Client: The target is the molybdopterin synthase sulfur carrier subunit from the Terrabacteria group.

Target sequence: MSKNKTMPIIRIPTPLRPYVNGQGEVPVQGKTVAEVMQDLVTQFPSLRPHLYNSEGQLRPFVNLFLGADNVKELQGLETPLNETDTLILIPSIAGG

Starting minibinder: MSKKKKKKKLTKEDKEELKLIIRIIKKDIKYLKKNPNAGSKEDREFILNFYKEELKSIKENAPDIPEEMKIKPKQYKEVLKQ

Computed backbone of the complex, before any changes:
Amino acid sequence: MSKNKTMPIIRIPTPLRPYVNGQGEVPVQGKTVAEVMQDLVTQFPSLRPHLYNSEGQLRPFVNLFLGADNVKELQGLETPLNETDTLILIPSIAGG
Amino acid sequence: MSKKKKKKKLTKEDKEELKLIIRIIKKDIKYLKKNPNAGSKEDREFILNFYKEELKSIKENAPDIPEEMKIKPKQYKEVLKQ
């Protein structure tokens, strides 16, 4: 009943958890996918080279799911997020 | 000398997230079997190591998932050799 999320959460895949202090879920600030991903790597700078290339672009194998939807099928990095949303980070070549 | 085993009960949300993760891994493994040179070599190595670790973690930390949702070693061993 009182388990309301007040900010979006990113679920972290197991191989990346050492870079986020072992956390499986990281609360983030932002109103879009782009903003929350930037907040994530600002909170945990050692995660940045695993997710972003040297030009500051998200690596192509980084896929983000909002529910069952890959955000590439929505508005991409501009996809809006609510404070109750969970974004699932799943590396994948095929993109889901 | 019995040792307490801590069993975590999966919430409904946990099960749905696991179902999504497993489906995506299965789909990507099938894709890579048909397309062994997809992506860069570095990306494939990262992704395959990610799958190995994630599947190991699921087996160790969520043993109560339905058997049909589990990814068996036979399904991913061929891909992981690449």
């Amino acid at each position: 009943m009182s388990k309301n999320k007040t900010m979006p959460i990113i679920r972290i895949p197991t191989p990346l958890r050492p870079y986020v202090n072992g956390q499986g879920e990281v609360p983030v600030q932002g109103k879009t996918v782009a903003e929350v991903m930037q907040d994530l790597v600002t909170q945990f700078p050692s995660l940045r080279p695993h997710l972003y290339n040297s030009e500051g672009q998200l690596r192509p194998f980084v896929n983000l799911f909002l529910g069952a939807d890959n955000v590439k099928e929505l508005q991409g990095l501009e996809t809006p997020l609510n404070e109750t949303d969970t974004l699932i980070l799943i590396p994948s070549i095929a993109g889901g | 000398m019995s040792k307490k085993k801590k069993k975590k009960k999966l919430t409904k949300e946990d099960k749905e997230e696991l179902k999504l993760i497993i489906r995506i891994i299965k789909k990507d493994i099938k894709y890579l079997k048909k397309n062994p040179n997809a992506g860069s070599k570095e990306d494939r190595e990262f992704i395959l190591n990610f799958y190995k670790e994630e599947l190991k973690s699921i087996k160790e930390n969520a043993p109560d998932i339905p058997e049909e949702m589990k990814i068996k070693p036979k399904q991913y061993k061929e891909v992981l050799k690449q």

Consultant: All structures and outcomes here are computed predictions, not experimental measurements.

Client: The first design is Glu13Ala/Ile47Val. Binder Glu13 has no steady contact, while Ile47, in helix 2, rests against target Phe61, Pro91, Ser92 and Ile93. Should I worry about wrecking binding?

Consultant: No, predicted binding improves, making this the incumbent, the design to build on. Val47 keeps all four contacts with a smaller side chain, and Ala13 has no steady partner. The contacts don't explain the gain.

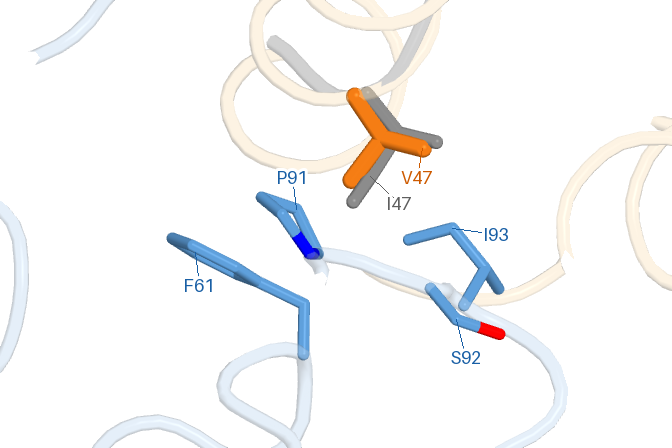
Ile47Val beside target Phe61, Pro91, Ser92 and Ile93, with the old side chain gray, the new one orange and target residues blue. The close-ups each come from a single predicted structure, whose polar contacts are dashed; the text goes by what most predictions agree on, which may be fewer bonds.

Client: In helix 2, Arg44 grazes target Ile93, and Glu54 hydrogen-bonds to target Thr14, including its backbone. Is Arg44Tyr/Glu54Asp an improvement?

Consultant: No, a large predicted regression. The binder can't be placed confidently. Aspartate may be too short to reach Thr14, but the tyrosine could also be responsible.

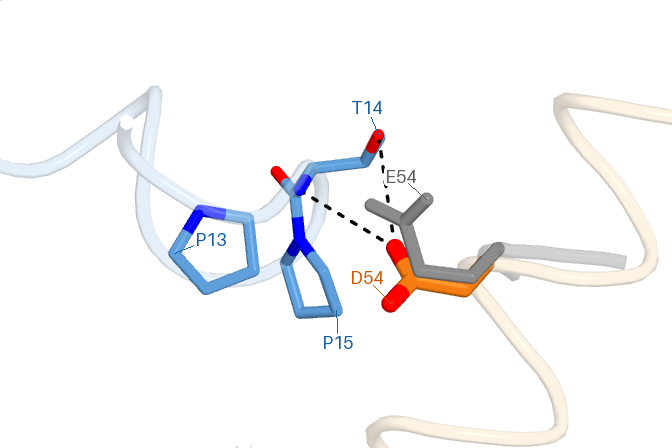
Glu54Asp beside target Pro13, Thr14 and Pro15.

Client: Is Lys8Arg/Leu20Ile expected to increase affinity? Binder loop residue Lys8 has no lasting contact, and Leu20, in helix 1, lies against target Phe65 and Ile90.

Consultant: No, a decrease is expected. Arg8 stays unengaged, while Ile20 meets target Gly67 and Ile88 instead. Branching closer to the backbone may fit the hydrophobic Phe65 and Ile90 patch less well.

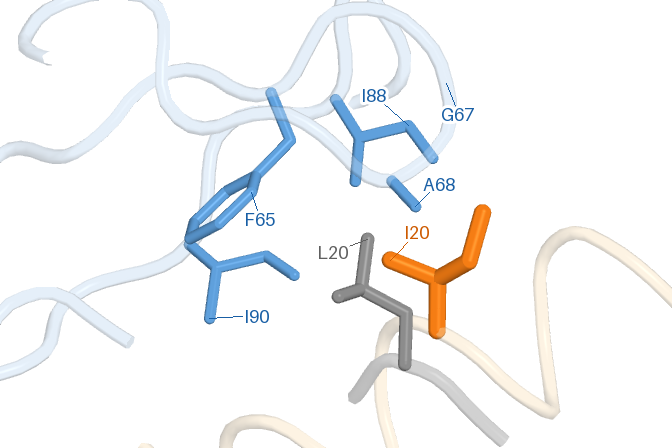
Leu20Ile among target Phe65, Gly67, Ile88 and Ile90.

Client: Asp28, in helix 1, hydrogen-bonds to target Ser92 and the backbone of Ile93 and Ala94, while binder Glu54 holds target Thr14. Should Asp28Val/Glu54Thr worry me?

Consultant: Yes, binding is predicted to worsen sharply. No reliable complex emerges. A carboxylate can accept hydrogen bonds from exposed loop backbone and valine cannot, so an anchor is probably lost, though both mutations may contribute.

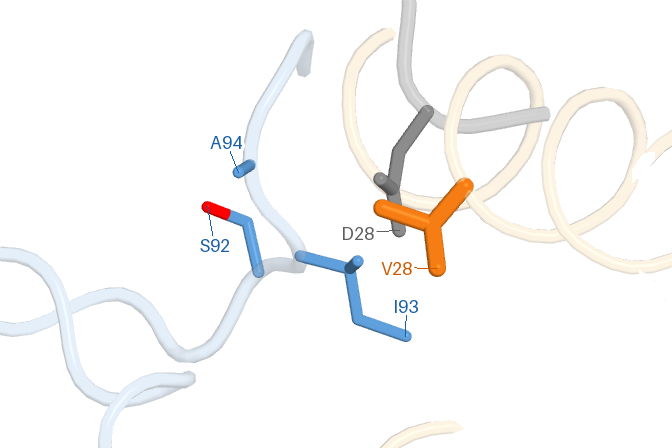
Asp28Val beside target Ser92, Ile93 and Ala94.

Client: Does Ala38Pro/Glu54Thr improve binding? It changes the same partner of target Thr14, plus a binder loop alanine that brushes target Ile93.

Consultant: No, the prediction is a regression. Pro38 settles against Ile93, but Thr54 has no steady contact, plausibly for lack of reach. The drop is smaller than with Asp28Val/Glu54Thr, suggesting that Asp28Val adds damage there, unless proline compensates here.

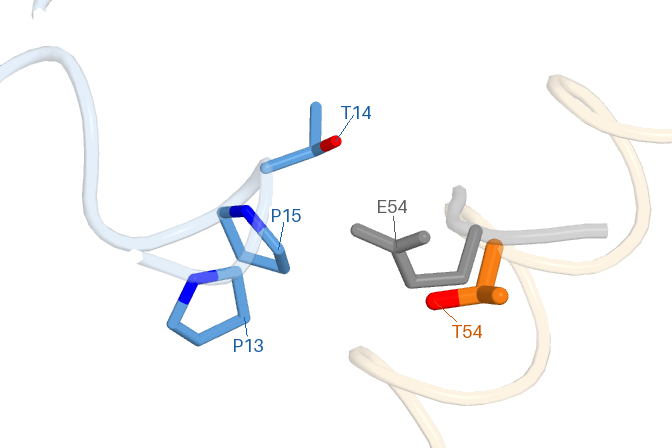
Glu54Thr beside target Pro13, Thr14 and Pro15.

Client: Should Phe50Leu/Glu54Phe raise affinity? Phe50, in helix 2, covers target Pro13, Pro15, Ile90 and Pro91, and binder Glu54 still bonds to target Thr14.

Consultant: No, affinity is expected to fall. Leu50 touches target Pro15, Leu16 and Pro91, and Phe54 leans on Pro15. The new nonpolar contact may not repay the lost hydrogen bonds, though the two mutations aren't separated.

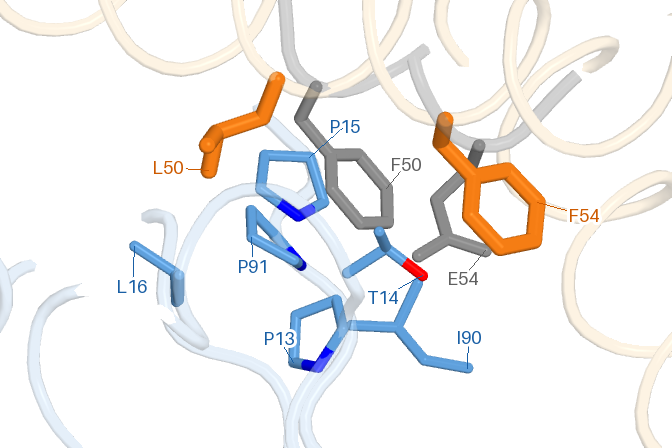
Phe50Leu/Glu54Phe among target Pro13, Thr14, Pro15, Leu16 and Pro91.

Client: Might Asp28Gln/Val47Leu hurt? Binder Asp28 grips the target loop from Ser92 to Ala94, and Val47 sits against target Phe61 and Pro91 through Ile93.

Consultant: Yes, weaker binding is predicted. Gln28 touches Ser92 without the hydrogen bonds, Leu47 loses Phe61, and binder Leu20 shifts from target Phe65 and Ile90 to Gly67 and Ala68. The longer side chains may displace the binder.

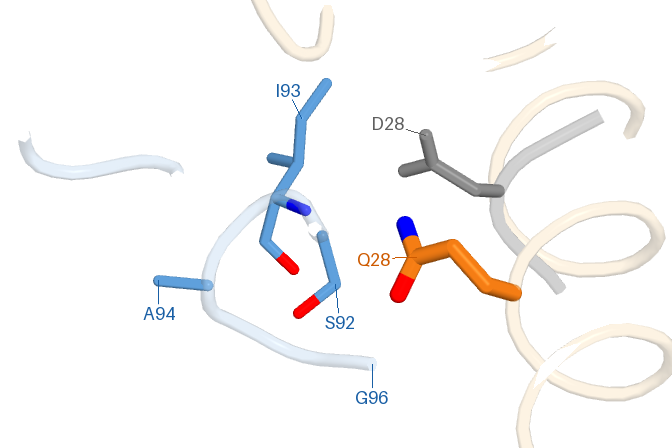
Asp28Gln beside target Ser92, Ile93, Ala94 and Gly96.

Client: Ile24, in helix 1, contacts target Phe65, Ile90 and Gly96, while Tyr51, in helix 2, skims target Pro91 through Ile93. Does Ile24Ala/Tyr51His represent an improvement?

Consultant: Yes, a predicted improvement, and it becomes the incumbent. Both new residues touch the target only lightly. Binder Phe50 gains target Leu16, while Val47 loses target Pro91. Less bulk may let the helices settle differently, but neither mutation can take the credit alone.

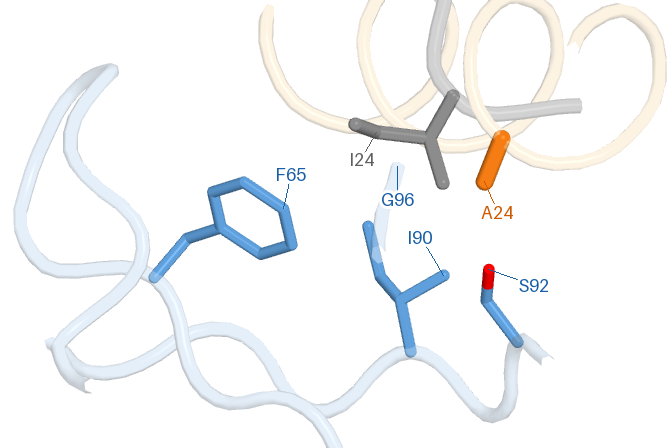
Ile24Ala among target Phe65, Ile90, Ser92 and Gly96.

Client: Is Ile21Val/Val47Ala expected to bind more tightly? Ile21, in helix 1, rests on target Ile90, and binder Val47 now meets target Phe61, Ser92 and Ile93.

Consultant: No, a large decrease is expected. Val21 keeps Ile90, but Ala47 retains only Ile93, and binder Phe50 loses target Leu16. A methyl group probably underfills the space beside Phe61.

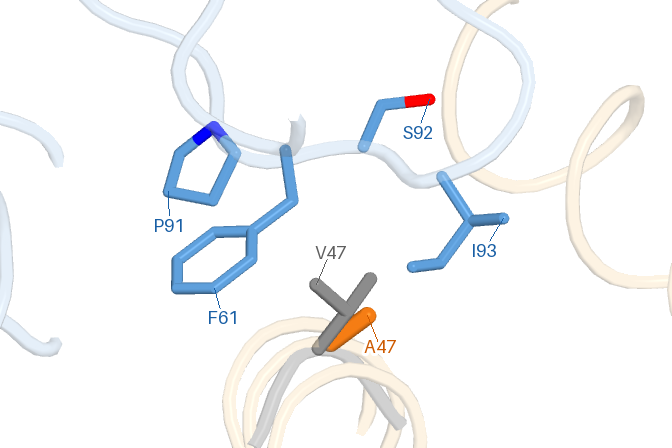
Val47Ala beside target Phe61, Pro91, Ser92 and Ile93.

Client: In helix 1, Arg23 hydrogen-bonds to the target backbone at Gly96, as Asp28 does at Ile93 and Ala94. Should I worry about Arg23Phe/Asp28Lys?

Consultant: Yes, predicted binding is far worse, with no dependable placement. Phenylalanine cannot replace arginine's hydrogen bond, and lysine puts a positive donor where a negative acceptor sits. Either could loosen the hold on the target's tail.

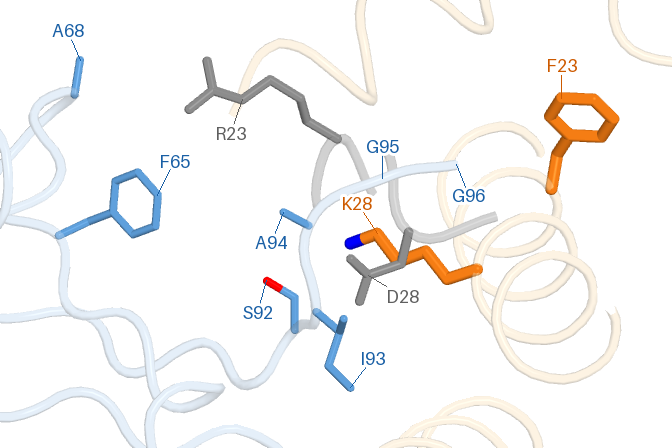
Arg23Phe/Asp28Lys near target Phe65, Ser92, Ile93, Ala94 and Gly96.

Client: Is Glu17Ile/Val47Leu an improvement? Glu17, in helix 1, touches target Ile88 and forms a salt bridge with target Arg11. Binder Val47 contacts target Phe61, Ser92 and Ile93.

Consultant: No, a large regression is predicted. Ile17 touches both partners but cannot pair with Arg11's charge, and binder Arg23 loses its bond to target Gly96. Leu47 keeps its neighbours and adds target Pro91. The missing salt bridge is a plausible cause, though leucine's bulk may matter too.

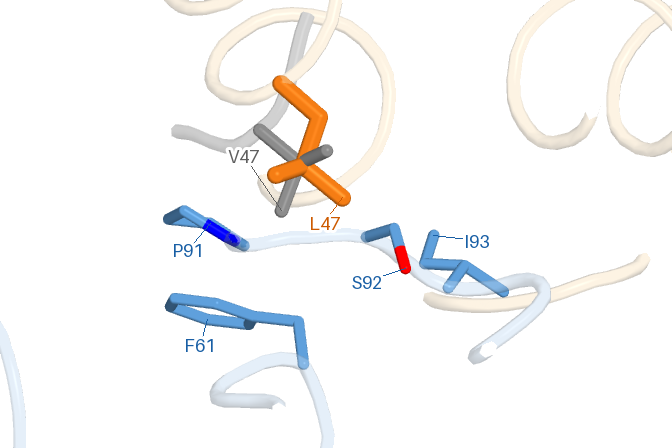
Val47Leu beside target Phe61, Pro91, Ser92 and Ile93.

Client: Would Asp28Leu/Ala38Thr increase affinity? Binder Asp28 bonds to the backbone of target Ile93 and Ala94, and binder Ala38 just reaches Ile93.

Consultant: No, a steep decrease is expected. The binding arrangement is too uncertain to read contacts from. Leucine resembles aspartate in shape but lacks its oxygens, which again suggests that position 28 needs hydrogen bonds, without clearing Thr38.

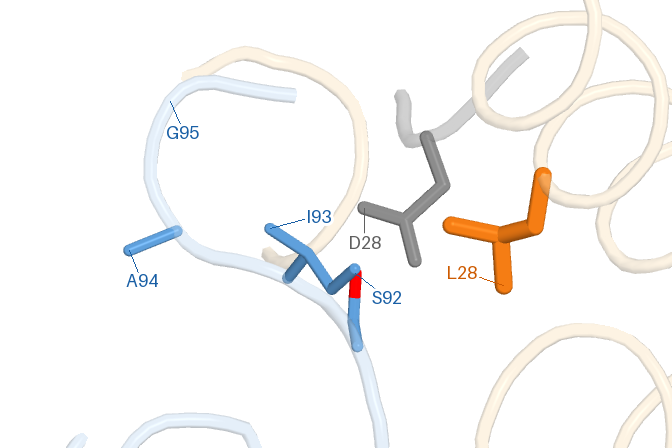
Asp28Leu beside target Ser92, Ile93, Ala94 and Gly95.

Client: Asp14, in helix 1, also forms a salt bridge with target Arg11, and binder Val47 still meets target Phe61, Ser92 and Ile93. Could Asp14Ile/Val47Ala wreck binding?

Consultant: Yes, binding is predicted to worsen greatly. Ile14 has no stable contact, Ala47 again keeps only Ile93, and binder Phe50 loses target Pro13. Lost charge pairing and looser packing may both contribute.

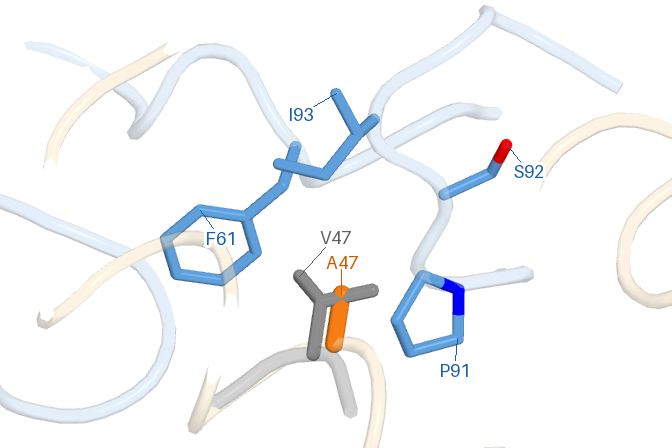
Val47Ala among target Phe61, Pro91, Ser92 and Ile93.

Client: Does Glu16Leu/Phe46Tyr improve binding? Glu16, in helix 1, has no steady partner, while Phe46, in helix 2, lies against target His50, Phe61 and Pro91.

Consultant: Yes, an improvement is predicted, and this becomes the incumbent. Binder Leu16 adds nonpolar contact with target Gly67 and Ile88. Tyr46 gives up Pro91 but keeps the other two and hydrogen-bonds to His50, presumably through its hydroxyl. Either gain could explain the result.

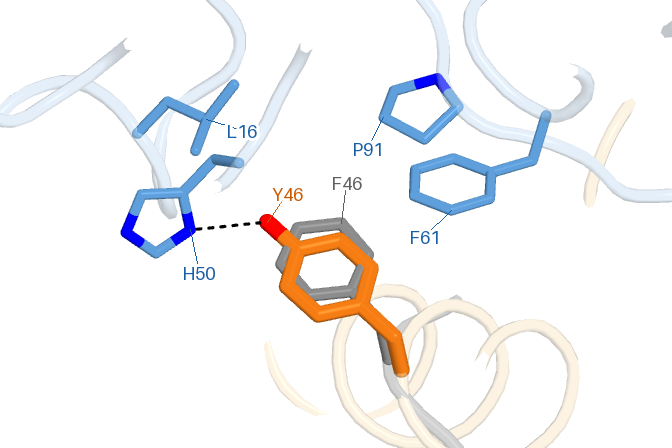
Phe46Tyr among target Leu16, His50, Phe61 and Pro91.

Client: Is Tyr46Phe/His51Tyr expected to raise affinity? It restores two starting residues, where Tyr46 bonds to target His50 and touches Phe61, and binder His51 grazes target Pro91 and Ser92.

Consultant: No, a decrease is expected. Phe46 contacts target Leu16, His50, Phe61 and Pro91 without the hydrogen bond, and Tyr51 makes only glancing contact. The design falls behind despite a new salt bridge from binder Asp43 to target Arg59. That points to Tyr46, His51 or both being useful.

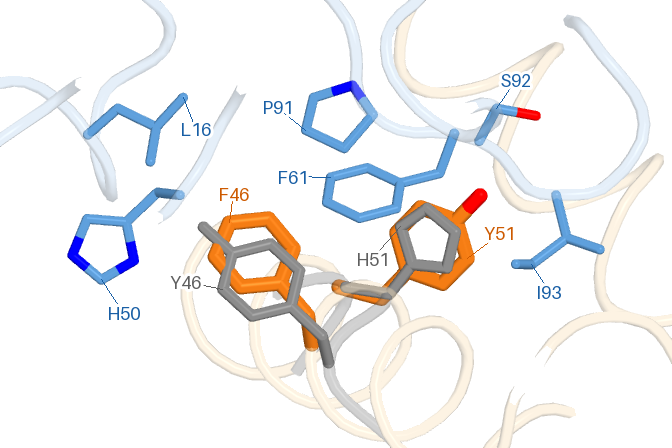
Tyr46Phe/His51Tyr near target His50, Phe61, Pro91 and Ser92.

Client: Should I be concerned about Phe50Leu/Glu54Ser? Binder Phe50 covers target Pro13, Pro15, Leu16 and Pro91, while the incumbent's Glu54 simply rests on Pro15.

Consultant: No, predicted binding is about the same, so the incumbent stays. Leu50 keeps all but Pro13, Ser54 brushes Pro15, and binder Glu17 gains a salt bridge with target Arg17. Glu54 has no steady bond to target Thr14 to lose here, which may explain why replacing it is now tolerated.

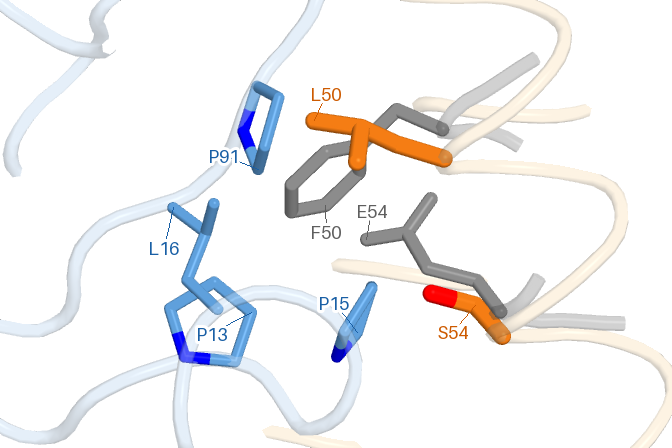
Phe50Leu/Glu54Ser beside target Pro13, Pro15, Leu16 and Pro91.

Client: Is Lys15Leu/Ser57Asp an improvement? Lys15, in helix 1, has no regular contact, and Ser57, in helix 2, touches target Thr14.

Consultant: No, modelled binding is neither better nor worse. Leu15 stays unengaged. Asp57 adds a hydrogen bond to Thr14 while binder Arg23 loses its bond to target Gly96, so the effects may cancel.

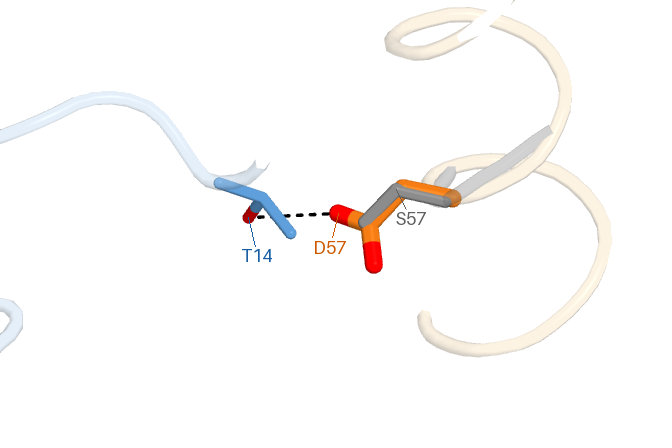
Ser57Asp beside target Thr14.

Client: Is Lys19Arg/Ile25Val expected to increase affinity? Neither helix 1 residue steadily touches the target.

Consultant: No, essentially no change is expected. Both conservative replacements stay out of the interface, which probably explains it, although binder Asp28 regains a hydrogen bond to target Ser92.

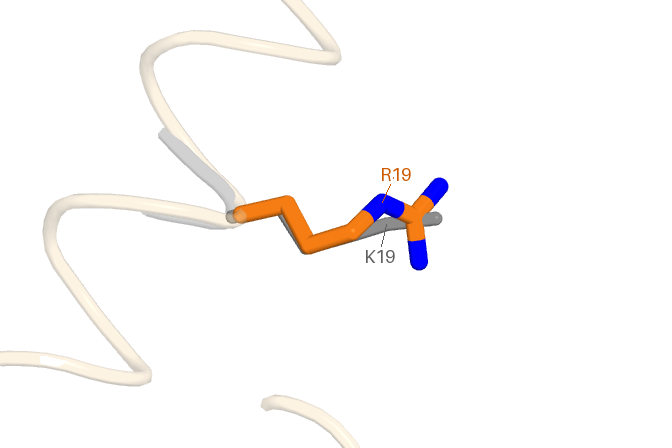
Lys19Arg, with no target residue close enough to be drawn.

Client: Which design comes out best overall?

Consultant: The incumbent carrying Glu13Ala/Glu16Leu/Ile24Ala/Phe46Tyr/Ile47Val/Tyr51His. Its predicted binding is far better than the starting design's, and its interface is modelled with confidence.

Final sequence: MSKKKKKKKLTKADKLELKLIIRAIKKDIKYLKKNPNAGSKEDREYVLNFHKEELKSIKENAPDIPEEMKIKPKQYKEVLKQ

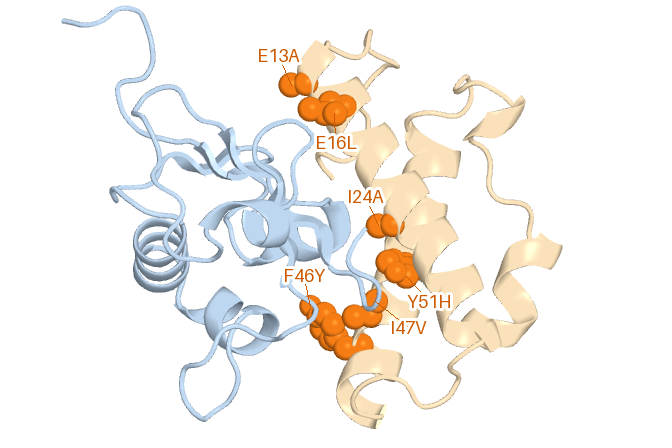
The final complex, with the target pale blue, the binder pale orange and side chains that differ from the start as orange spheres.

Client: So what does this target want from a binder?

Consultant: The predictions favor polar anchors around closely fitted hydrophobic packing, though paired mutations leave individual roles inferred. In helix 1, they favor Asp28 for the backbone of target Ile93 and Ala94, and acids at 14 and 17 for target Arg11. Binder Leu16, Leu20 and Ile21 cover the nonpolar surface around target Phe65, Ile88 and Ile90, while binder Arg23, Lys27 and Tyr31 hold the target's tail.

In helix 2, they favor valine at 47 beside target Phe61, tyrosine at 46 for target His50, and a sizeable hydrophobic residue at 50 against the target's prolines. The binder's smaller Ala24 and His51 are favored as a pair.

They argue against replacing Asp28, making the acids at 14 or 17 hydrophobic, putting isoleucine at 20, using alanine or leucine at 47, or changing Glu54 while it hydrogen-bonds to target Thr14.